Scientist: The target is a DUF3168 domain-containing protein from Brachyspira: MIENAIYTILKELTEDKADGVYLDFVNDSTIDKNKTYIVYSLITSTPHYNFEYGRNVYQIAVYSNDLSKALNIQREIGKHFSNLIDIIEDTEICGCDVSNETSNYVEGFYQAISIINILYKY

The starting design is an 83-residue minibinder: SPEELEERVEEALRELIKRLEAVDSEEARRIAIFLRNNVSYYARRIIRAAKRNGADPVEAVREAAKYAGNTEAFKDIFFRGLN

Modelled complex:
């Protein structure tokens, strides 16, 4: 499943830097402003016109009280997802583009966002 | 030592990448570029997979390298072998 593949990649890529990786929302009972969180969510999903492939667009957001840390993690994510080819979590990833990278400040966190467009086999 | 093993796996992985770079295939060259930018990540995954399977991670890389001339076989042997 593509969401499981993305989760596993993000966990392995950031295991020494981030305190959690979450689909859609942080499900901790209490948000800790001193922790670093990664949240990814589906923006859109389009079947490829040959019906063998899916093309999904995800937002990956890194939240940290340290801007440099958020931006460094965003850079690591962008580096890995650019041209990504892998077979992981029973999913063949055929390619990926990083189409947009922005940053912002939200409710006590710096927020570093990457938009990825991932092509995978069903 | 763990560091020496990682270095040996990375060296083997760079040799595998060179074989992919020599293949007259756009997809093989794209895989080579991706792997070259992510050598440490894949070396660690290879070591973890070999530990689970009781295998030699350097030899696993060398075995996969034999398939560099066949992109579909290479993808199956190399990437699926990490899981």
């Amino acid at each position: 499943m593509i969401e499981n593949a993305i989760y596993t990649i993000l966990k392995e890529l950031t295991e020494d830097k981030a305190d959690g990786v979450y689909l859609d929302f942080v499900n901790d009972s209490t948000i800790d402003k001193n922790k670093t969180y990664i949240v990814y969510s589906l923006i859109t999903s389009t079947p490829h016109y040959n019906f063998e492939y899916g093309r999904n667009v995800y937002q990956i957001a890194v939240y940290s009280n340290d801007l440099s840390k958020a931006l460094n993690i965003q850079r690591e994510i962008g580096k890995h997802f650019s041209n990504l080819i892998d077979i992981i979590e029973d999913t063949e990833i055929c390619g990926c583009d990083v189409s947009n990278e922005t940053s912002n400040y939200v409710e006590g966190f710096y927020q570093a966002i990457s938009i990825i467009n991932i092509l995978y086999k069903y | 030592s763990p560091e020496e093993l990682e270095e040996r796996v990375e060296e083997a992985l760079r040799e595998l990448i060179k074989r992919l770079e020599a293949v007259d295939s756009e997809e093989a060259r794209r895989i080579a570029i991706f792997l070259r930018n992510n050598v440490s990540y894949y070396a660690r995954r290879i070591i973890r997979a070999a530990k689970r399977n009781g295998a030699d991670p350097v030899e696993a890389v060398r075995e996969a390298a034999k398939y560099a001339g066949n992109t579909e076989a290479f993808k199956d042997i190399f990437f699926r072998g990490l899981n």

Where do they meet?

Colleague: The binder covers target helix residues Glu12, Leu13 and His80, the loop at Asn83 to Ile85, and strand residues Asp86, Ile87 and Glu92. All structures here are computed, and the effects on binding are predicted from them rather than measured.

Scientist: The first trial is R30M. Binder Arg30, in helix 2, rests against target Ile85. What happens?

Colleague: Predicted binding is essentially unchanged, so the start remains the current lead. Methionine only grazes target Asn83 and Ile85, apparently offering no advantage.

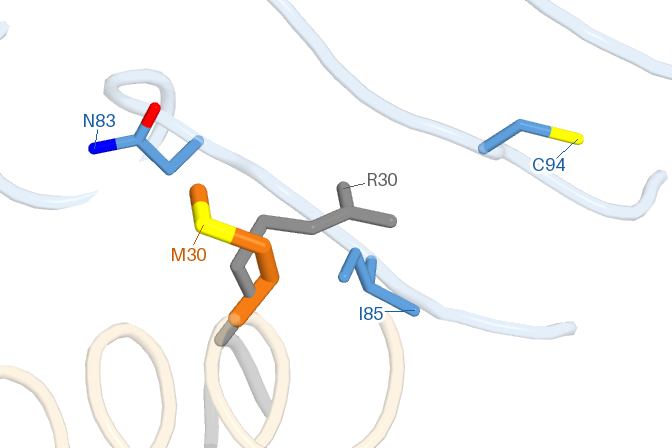
R30M beside target Asn83, Ile85 and Cys94, with the old side chain gray, the new one orange and target residues blue. Throughout, dashed lines are the polar contacts of just the one model drawn; the text follows the consensus of the predictions, so the two can differ.

Scientist: And F34I? Binder Phe34, also in helix 2, lies against target His80, Asn83 and Leu84.

Colleague: Predicted binding is much weaker, with no reliable bound arrangement. Isoleucine is still hydrophobic, but it branches close to the backbone and may fit this spot poorly.

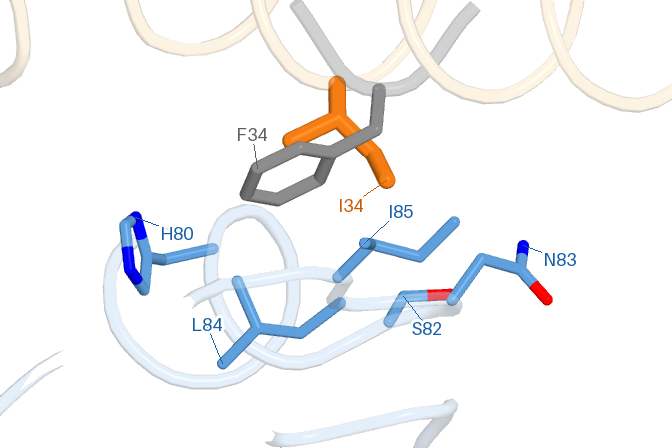
F34I with target His80, Ser82, Asn83, Leu84 and Ile85.

Scientist: Y41D changes a helix 3 tyrosine that hydrogen-bonds to target Glu12 and touches Leu13 and His80.

Colleague: That is expected to reduce affinity sharply, and the binder's placement becomes uncertain. Aspartate removes the ring and would put a negative charge near target Glu12, both plausible costs.

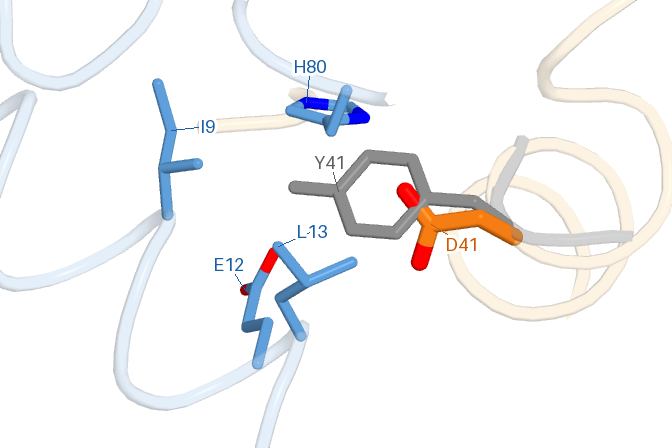
Y41D overlaid on the earlier pose, near target Ile9, Glu12, Leu13 and His80.

Scientist: What about R30K with D76E? Binder Arg30 touches target Ile85, while Asp76, in helix 5, just brushes target Ile87.

Colleague: Predicted binding is about the same, and neither mutation is kept. Each new side chain lightly touches the same partner as before, and both preserve charge, which may explain the tolerance.

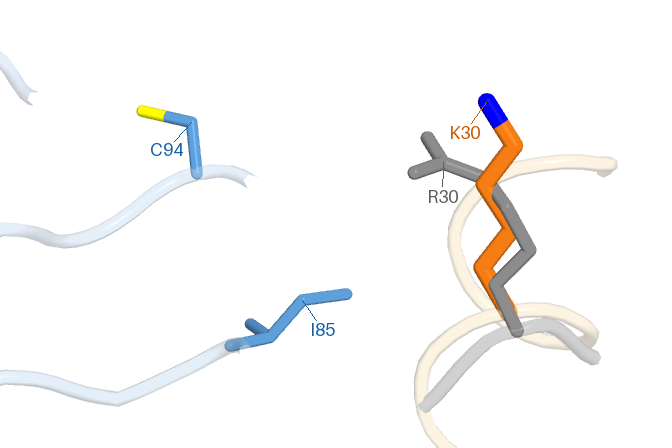
R30K with target Ile85 and Cys94.

Scientist: R45P replaces the helix 3 arginine that forms a salt bridge with target Asp86.

Colleague: Predicted binding is far weaker, and no dependable complex emerges. Proline cannot form that bridge and tends to disrupt helices, so either effect could be responsible.

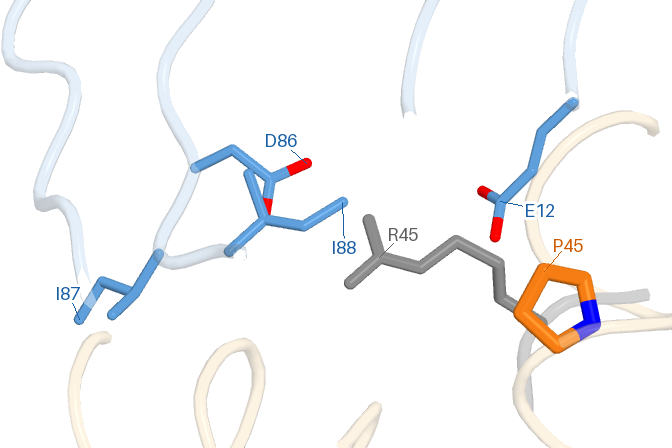
R45P overlaid on the earlier pose, near target Glu12, Asp86, Ile87 and Ile88.

Scientist: How does A60V fare? Binder Ala60, in helix 4, has no consistent target contact.

Colleague: It is expected to enhance affinity, and this variant becomes the current lead. Valine makes no consistent target contact either, so direct contacts don't explain the gain.

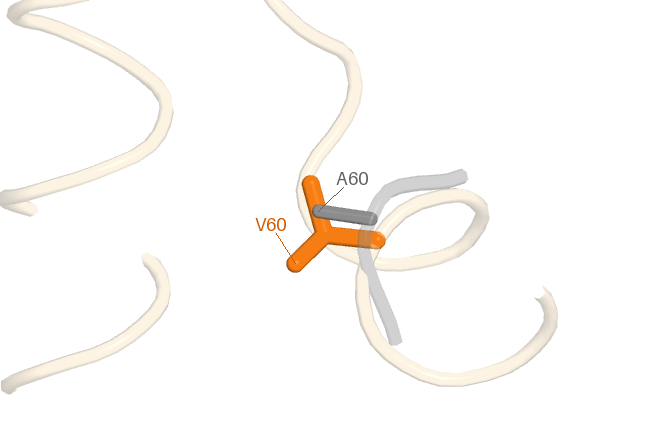
A60V, with no target residue close enough to draw.

Scientist: N83Q lengthens the binder's terminal asparagine, which hydrogen-bonds to the backbone of target Ile87.

Colleague: Predicted binding is weaker. Glutamine keeps that bond, adds one to the backbone of target Glu89 and touches Ile88. Those contacts don't account for the loss, though the shorter side chain may fit more comfortably.

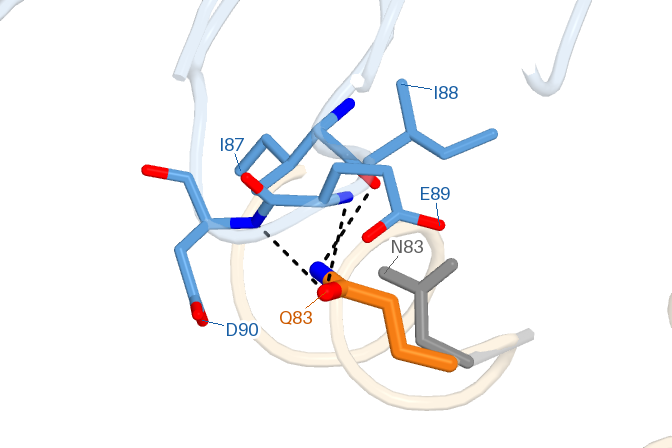
N83Q with target Ile87, Ile88, Glu89 and Asp90.

Scientist: Next is Y41Q with R48Q, both in helix 3. Binder Tyr41 contacts target Glu12, Leu13 and His80, and binder Arg48 only skims Glu12.

Colleague: The pair is expected to reduce affinity greatly, leaving no trustworthy placement. Losing the aromatic ring is a plausible cause, as with Y41D, but this trial doesn't separate the mutations.

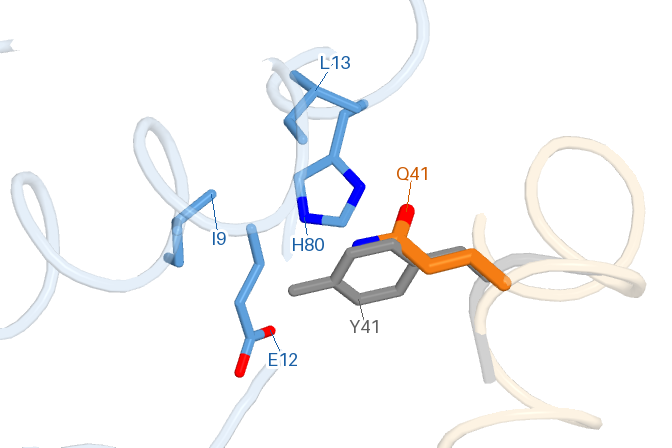
Y41Q with target Ile9, Glu12, Leu13 and His80.

Scientist: And F79G? Binder Phe79, in helix 5, lies across target Ile85, Asp86 and Ile87.

Colleague: Much weaker binding is predicted, without a well-defined complex. Glycine probably leaves the target isoleucines uncovered and may also loosen the helix.

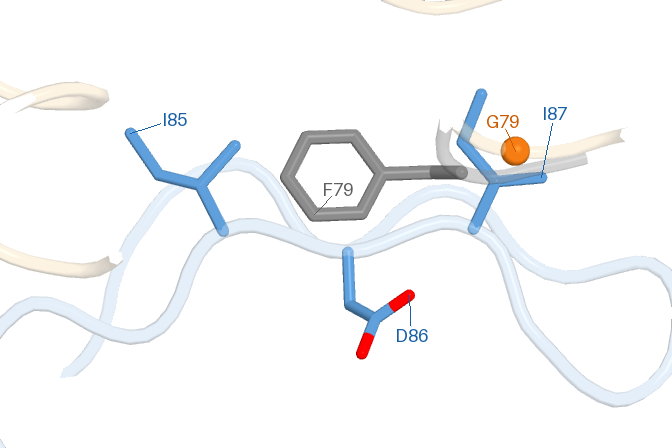
F79G overlaid on the earlier pose, near target Ile85, Asp86 and Ile87.

Scientist: N37Y comes with R80I. Binder Asn37, in helix 2, grazes target Lys79, and binder Arg80, in helix 5, leans on target Ile87.

Colleague: Predicted binding is far weaker, and the docking is uncertain. Tyrosine might crowd the interface, or isoleucine might lack arginine's reach, but neither is tested alone.

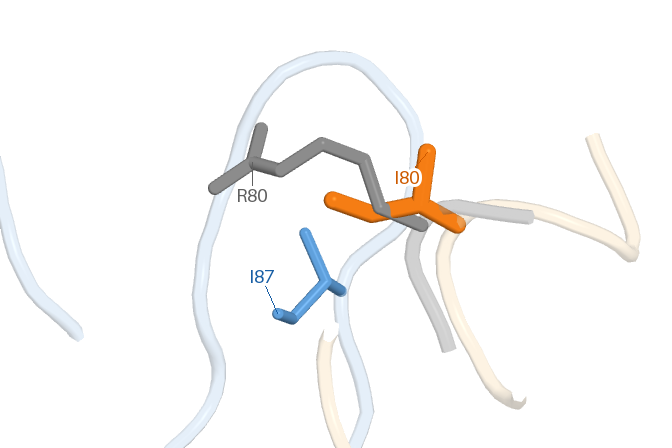
R80I with target Ile87.

Scientist: What of N38A with K75G? Binder Asn38, in a loop, hydrogen-bonds to target His80, and Lys75, in helix 5, forms a salt bridge with target Glu92.

Colleague: Together they are expected to reduce affinity steeply. No reliable arrangement appears. Neither replacement can make the original polar interaction, which probably matters, though their shares are unknown.

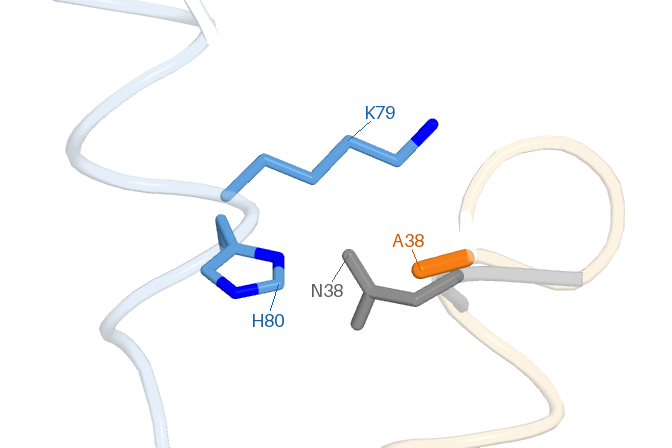
N38A overlaid on the earlier pose, near target Lys79 and His80.

Scientist: Now F34N with N83Q. Binder Phe34 touches target His80, Asn83 and Leu84, while the binder's own Asn83 bonds to the backbone of target Ile87.

Colleague: Predicted binding is much weaker. Binder Asn34 bonds to the target backbone at His80 and Ser82, and binder Gln83 retains the Ile87 bond. However, binder Arg30 loses its contacts with target Ile85 and Cys94, and binder Asn38 trades target His80 for the Lys79 backbone. N83Q alone costs less, suggesting that F34N adds harm, perhaps by displacing its neighbours.

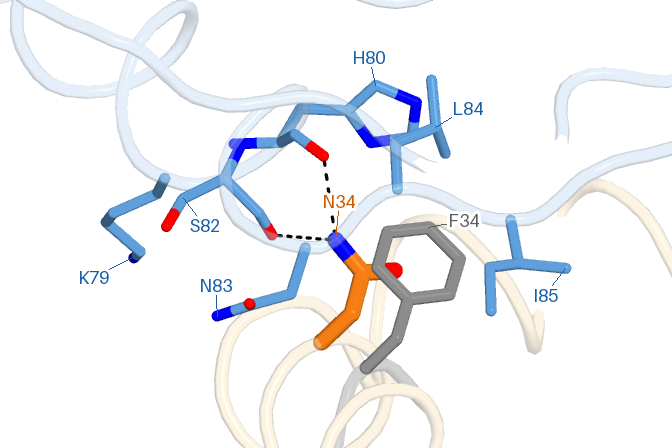
F34N with target Lys79, His80 and Ser82 through Ile85.

Scientist: What does F34S do in place of that same ring against target His80, Asn83 and Leu84?

Colleague: Predicted binding is much stronger, and F34S joins A60V in the current lead. Serine touches target Leu84 and Ile85 and hydrogen-bonds to the Ile85 backbone. Binder Ile33 now meets target Asn83, and binder Asn37 and Arg45 bond to the target backbone at Ser82 and Ile87, respectively, although Arg45 loses a salt bridge to target Glu12. Serine's small size probably lets the helix settle against the target loop in a way that phenylalanine, isoleucine and asparagine do not.

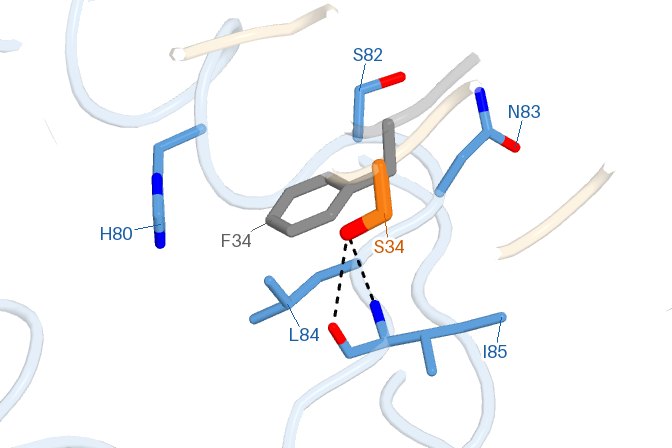
F34S with target His80 and Ser82 through Ile85.

Scientist: I46V and I77K change binder helices 3 and 5. Neither isoleucine touches the target consistently.

Colleague: The pair is expected to enhance affinity, and both enter the current lead. Neither new residue has a lasting target contact, so the gain is unexplained and can't be assigned to either one.

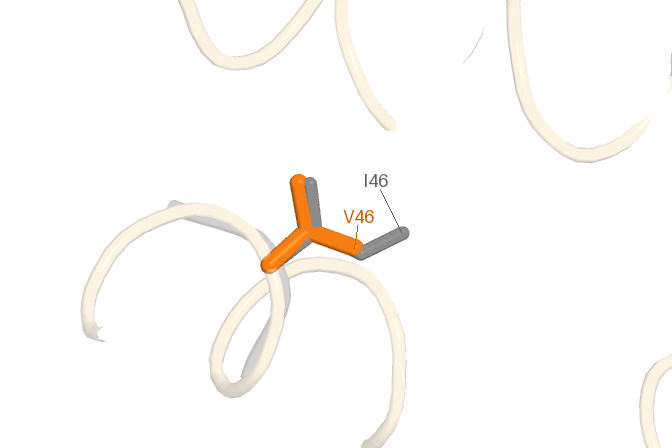
I46V, with no target residue near enough to show.

Scientist: How about R30T with N38Y? Binder Arg30 touches target Ile85 and bonds to the Cys94 backbone, and binder Asn38 bonds to target His80.

Colleague: Far weaker binding is predicted. Threonine touches target Asn83 and Ile85, and tyrosine lies against target Leu13 and His80, but both hydrogen bonds vanish. Binder Glu72 also nears the like-charged target Glu92. The new packing apparently cannot compensate.

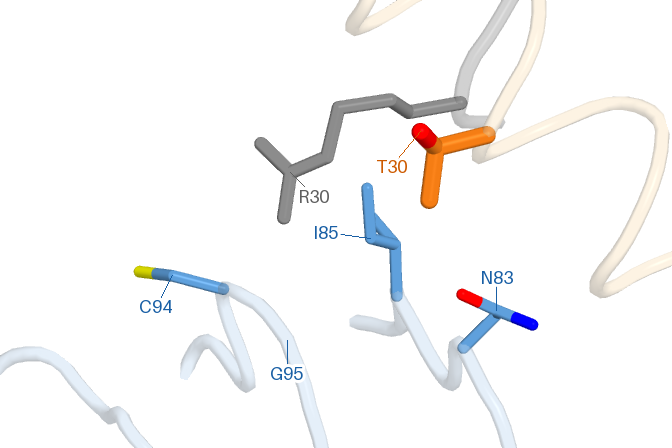
R30T with target Asn83, Ile85, Cys94 and Gly95.

Scientist: N83Y puts a ring at the binder's terminus, where asparagine bonds to the backbone of target Ile87.

Colleague: That is expected to reduce affinity. Tyrosine lies along target Ile88 to Asp90 and bonds to the Glu89 and Asp90 backbone, while binder Tyr42 loses its hold on target Asp86. As with glutamine, a larger residue may reach new partners at the expense of overall fit.

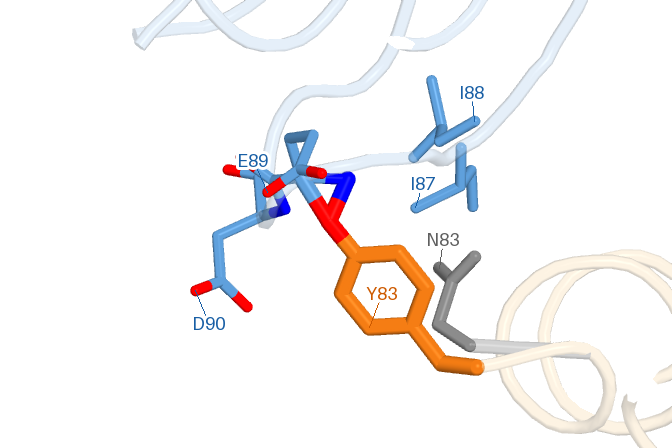
N83Y with target Ile87, Ile88, Glu89 and Asp90.

Scientist: And R30M with N37W? Binder Arg30 contacts target Ile85 and Cys94, and binder Asn37 bonds to the backbone of target Ser82.

Colleague: Predicted binding is much weaker. Methionine scarcely reaches target Ile85, while tryptophan rests on target Lys79 and bonds to its backbone. Binder Ser34 and Tyr42 gain bonds to the target backbone, but binder Asn38 and Tyr41 lose theirs to target His80 and Glu12. Bulk at binder position 37 may shift the interface, though R30M is tested alone only in the starting design.

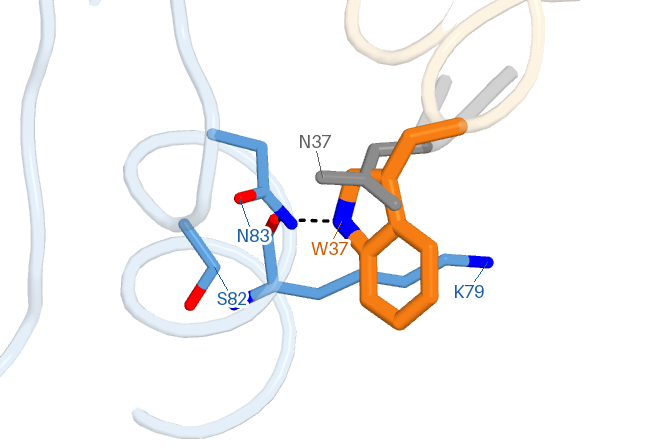
N37W with target Lys79, Ser82 and Asn83.

Scientist: R30M also comes with K75D. Binder Arg30 has those same contacts, and binder Lys75 pairs with target Glu92.

Colleague: This combination is expected to reduce affinity substantially. Methionine still touches target Ile85 but lacks the Cys94 bond. Aspartate meets target Ile87 and sits near Glu92, while binder Tyr41 and Arg45 lose hydrogen bonds. Turning attraction into repulsion probably contributes, though that mutation isn't isolated.

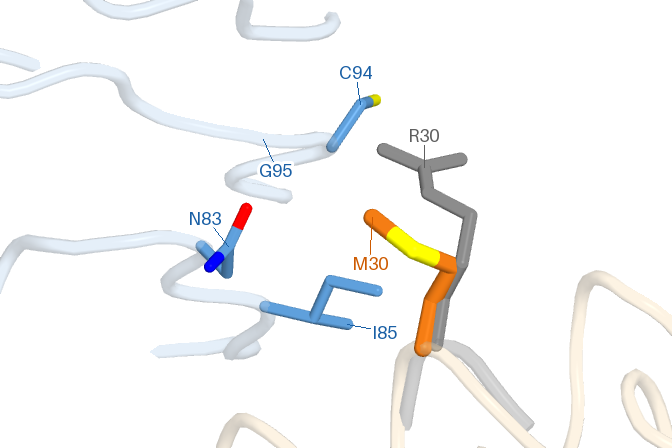
R30M with target Asn83, Ile85, Cys94 and Gly95.

Scientist: What about I31M with Y41Q? Binder Ile31, in helix 2, touches target Ile85, and binder Tyr41 bonds to target Glu12 and rests against it and His80.

Colleague: Predicted binding is far weaker. Methionine preserves the Ile85 contact, while glutamine bonds to target His80 but gives up Glu12 and the ring's packing. Binder Arg30 and Arg45 also lose their bonds to the target backbone. This fits a need for tyrosine, although I31M may contribute.

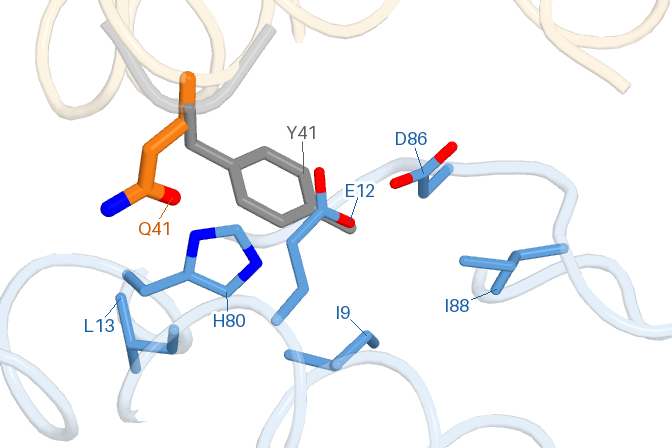
Y41Q with target Ile9, Glu12, Leu13, His80, Asp86 and Ile88.

Scientist: Which design comes out best overall?

Colleague: The one carrying F34S, I46V, A60V and I77K. Its predicted binding is much stronger than the start's, and its interface is modelled with confidence.

Its sequence is: SPEELEERVEEALRELIKRLEAVDSEEARRIAISLRNNVSYYARRVIRAAKRNGADPVEVVREAAKYAGNTEAFKDKFFRGLN

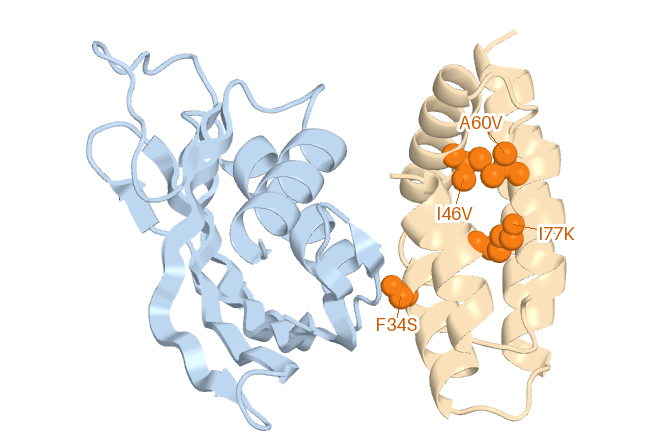
The final complex, with the target pale blue, the binder pale orange and side chains that differ from the start as orange spheres.

Scientist: So what does this target want from a binder?

Colleague: The predictions favor covering target Ile85 and Ile87 with binder Ile31, Phe79 and the long side chains of Arg30 and Arg80, although position 30 tolerates methionine or lysine in the starting design. They favor compact polar residues facing the target backbone, especially serine at binder position 34, along with asparagine at 37 and 83. Around target His80, they favor binder Asn38, Tyr41 and Tyr42. Positive binder residues Arg45, Arg48 and Lys75 complement target Asp86, Glu12 and Glu92, respectively. Away from the interface, binder Val60 and the Val46 and Lys77 pair are favored for reasons the contacts don't reveal.

The predictions argue against removing the binder's rings at 41 or 79, putting proline at 45 or isoleucine at 34, and enlarging residue 83. On the less direct evidence of paired mutations, they also disfavor asparagine at 34, bulky aromatics at 37 or 38, and a negative charge at 75, facing target Glu92.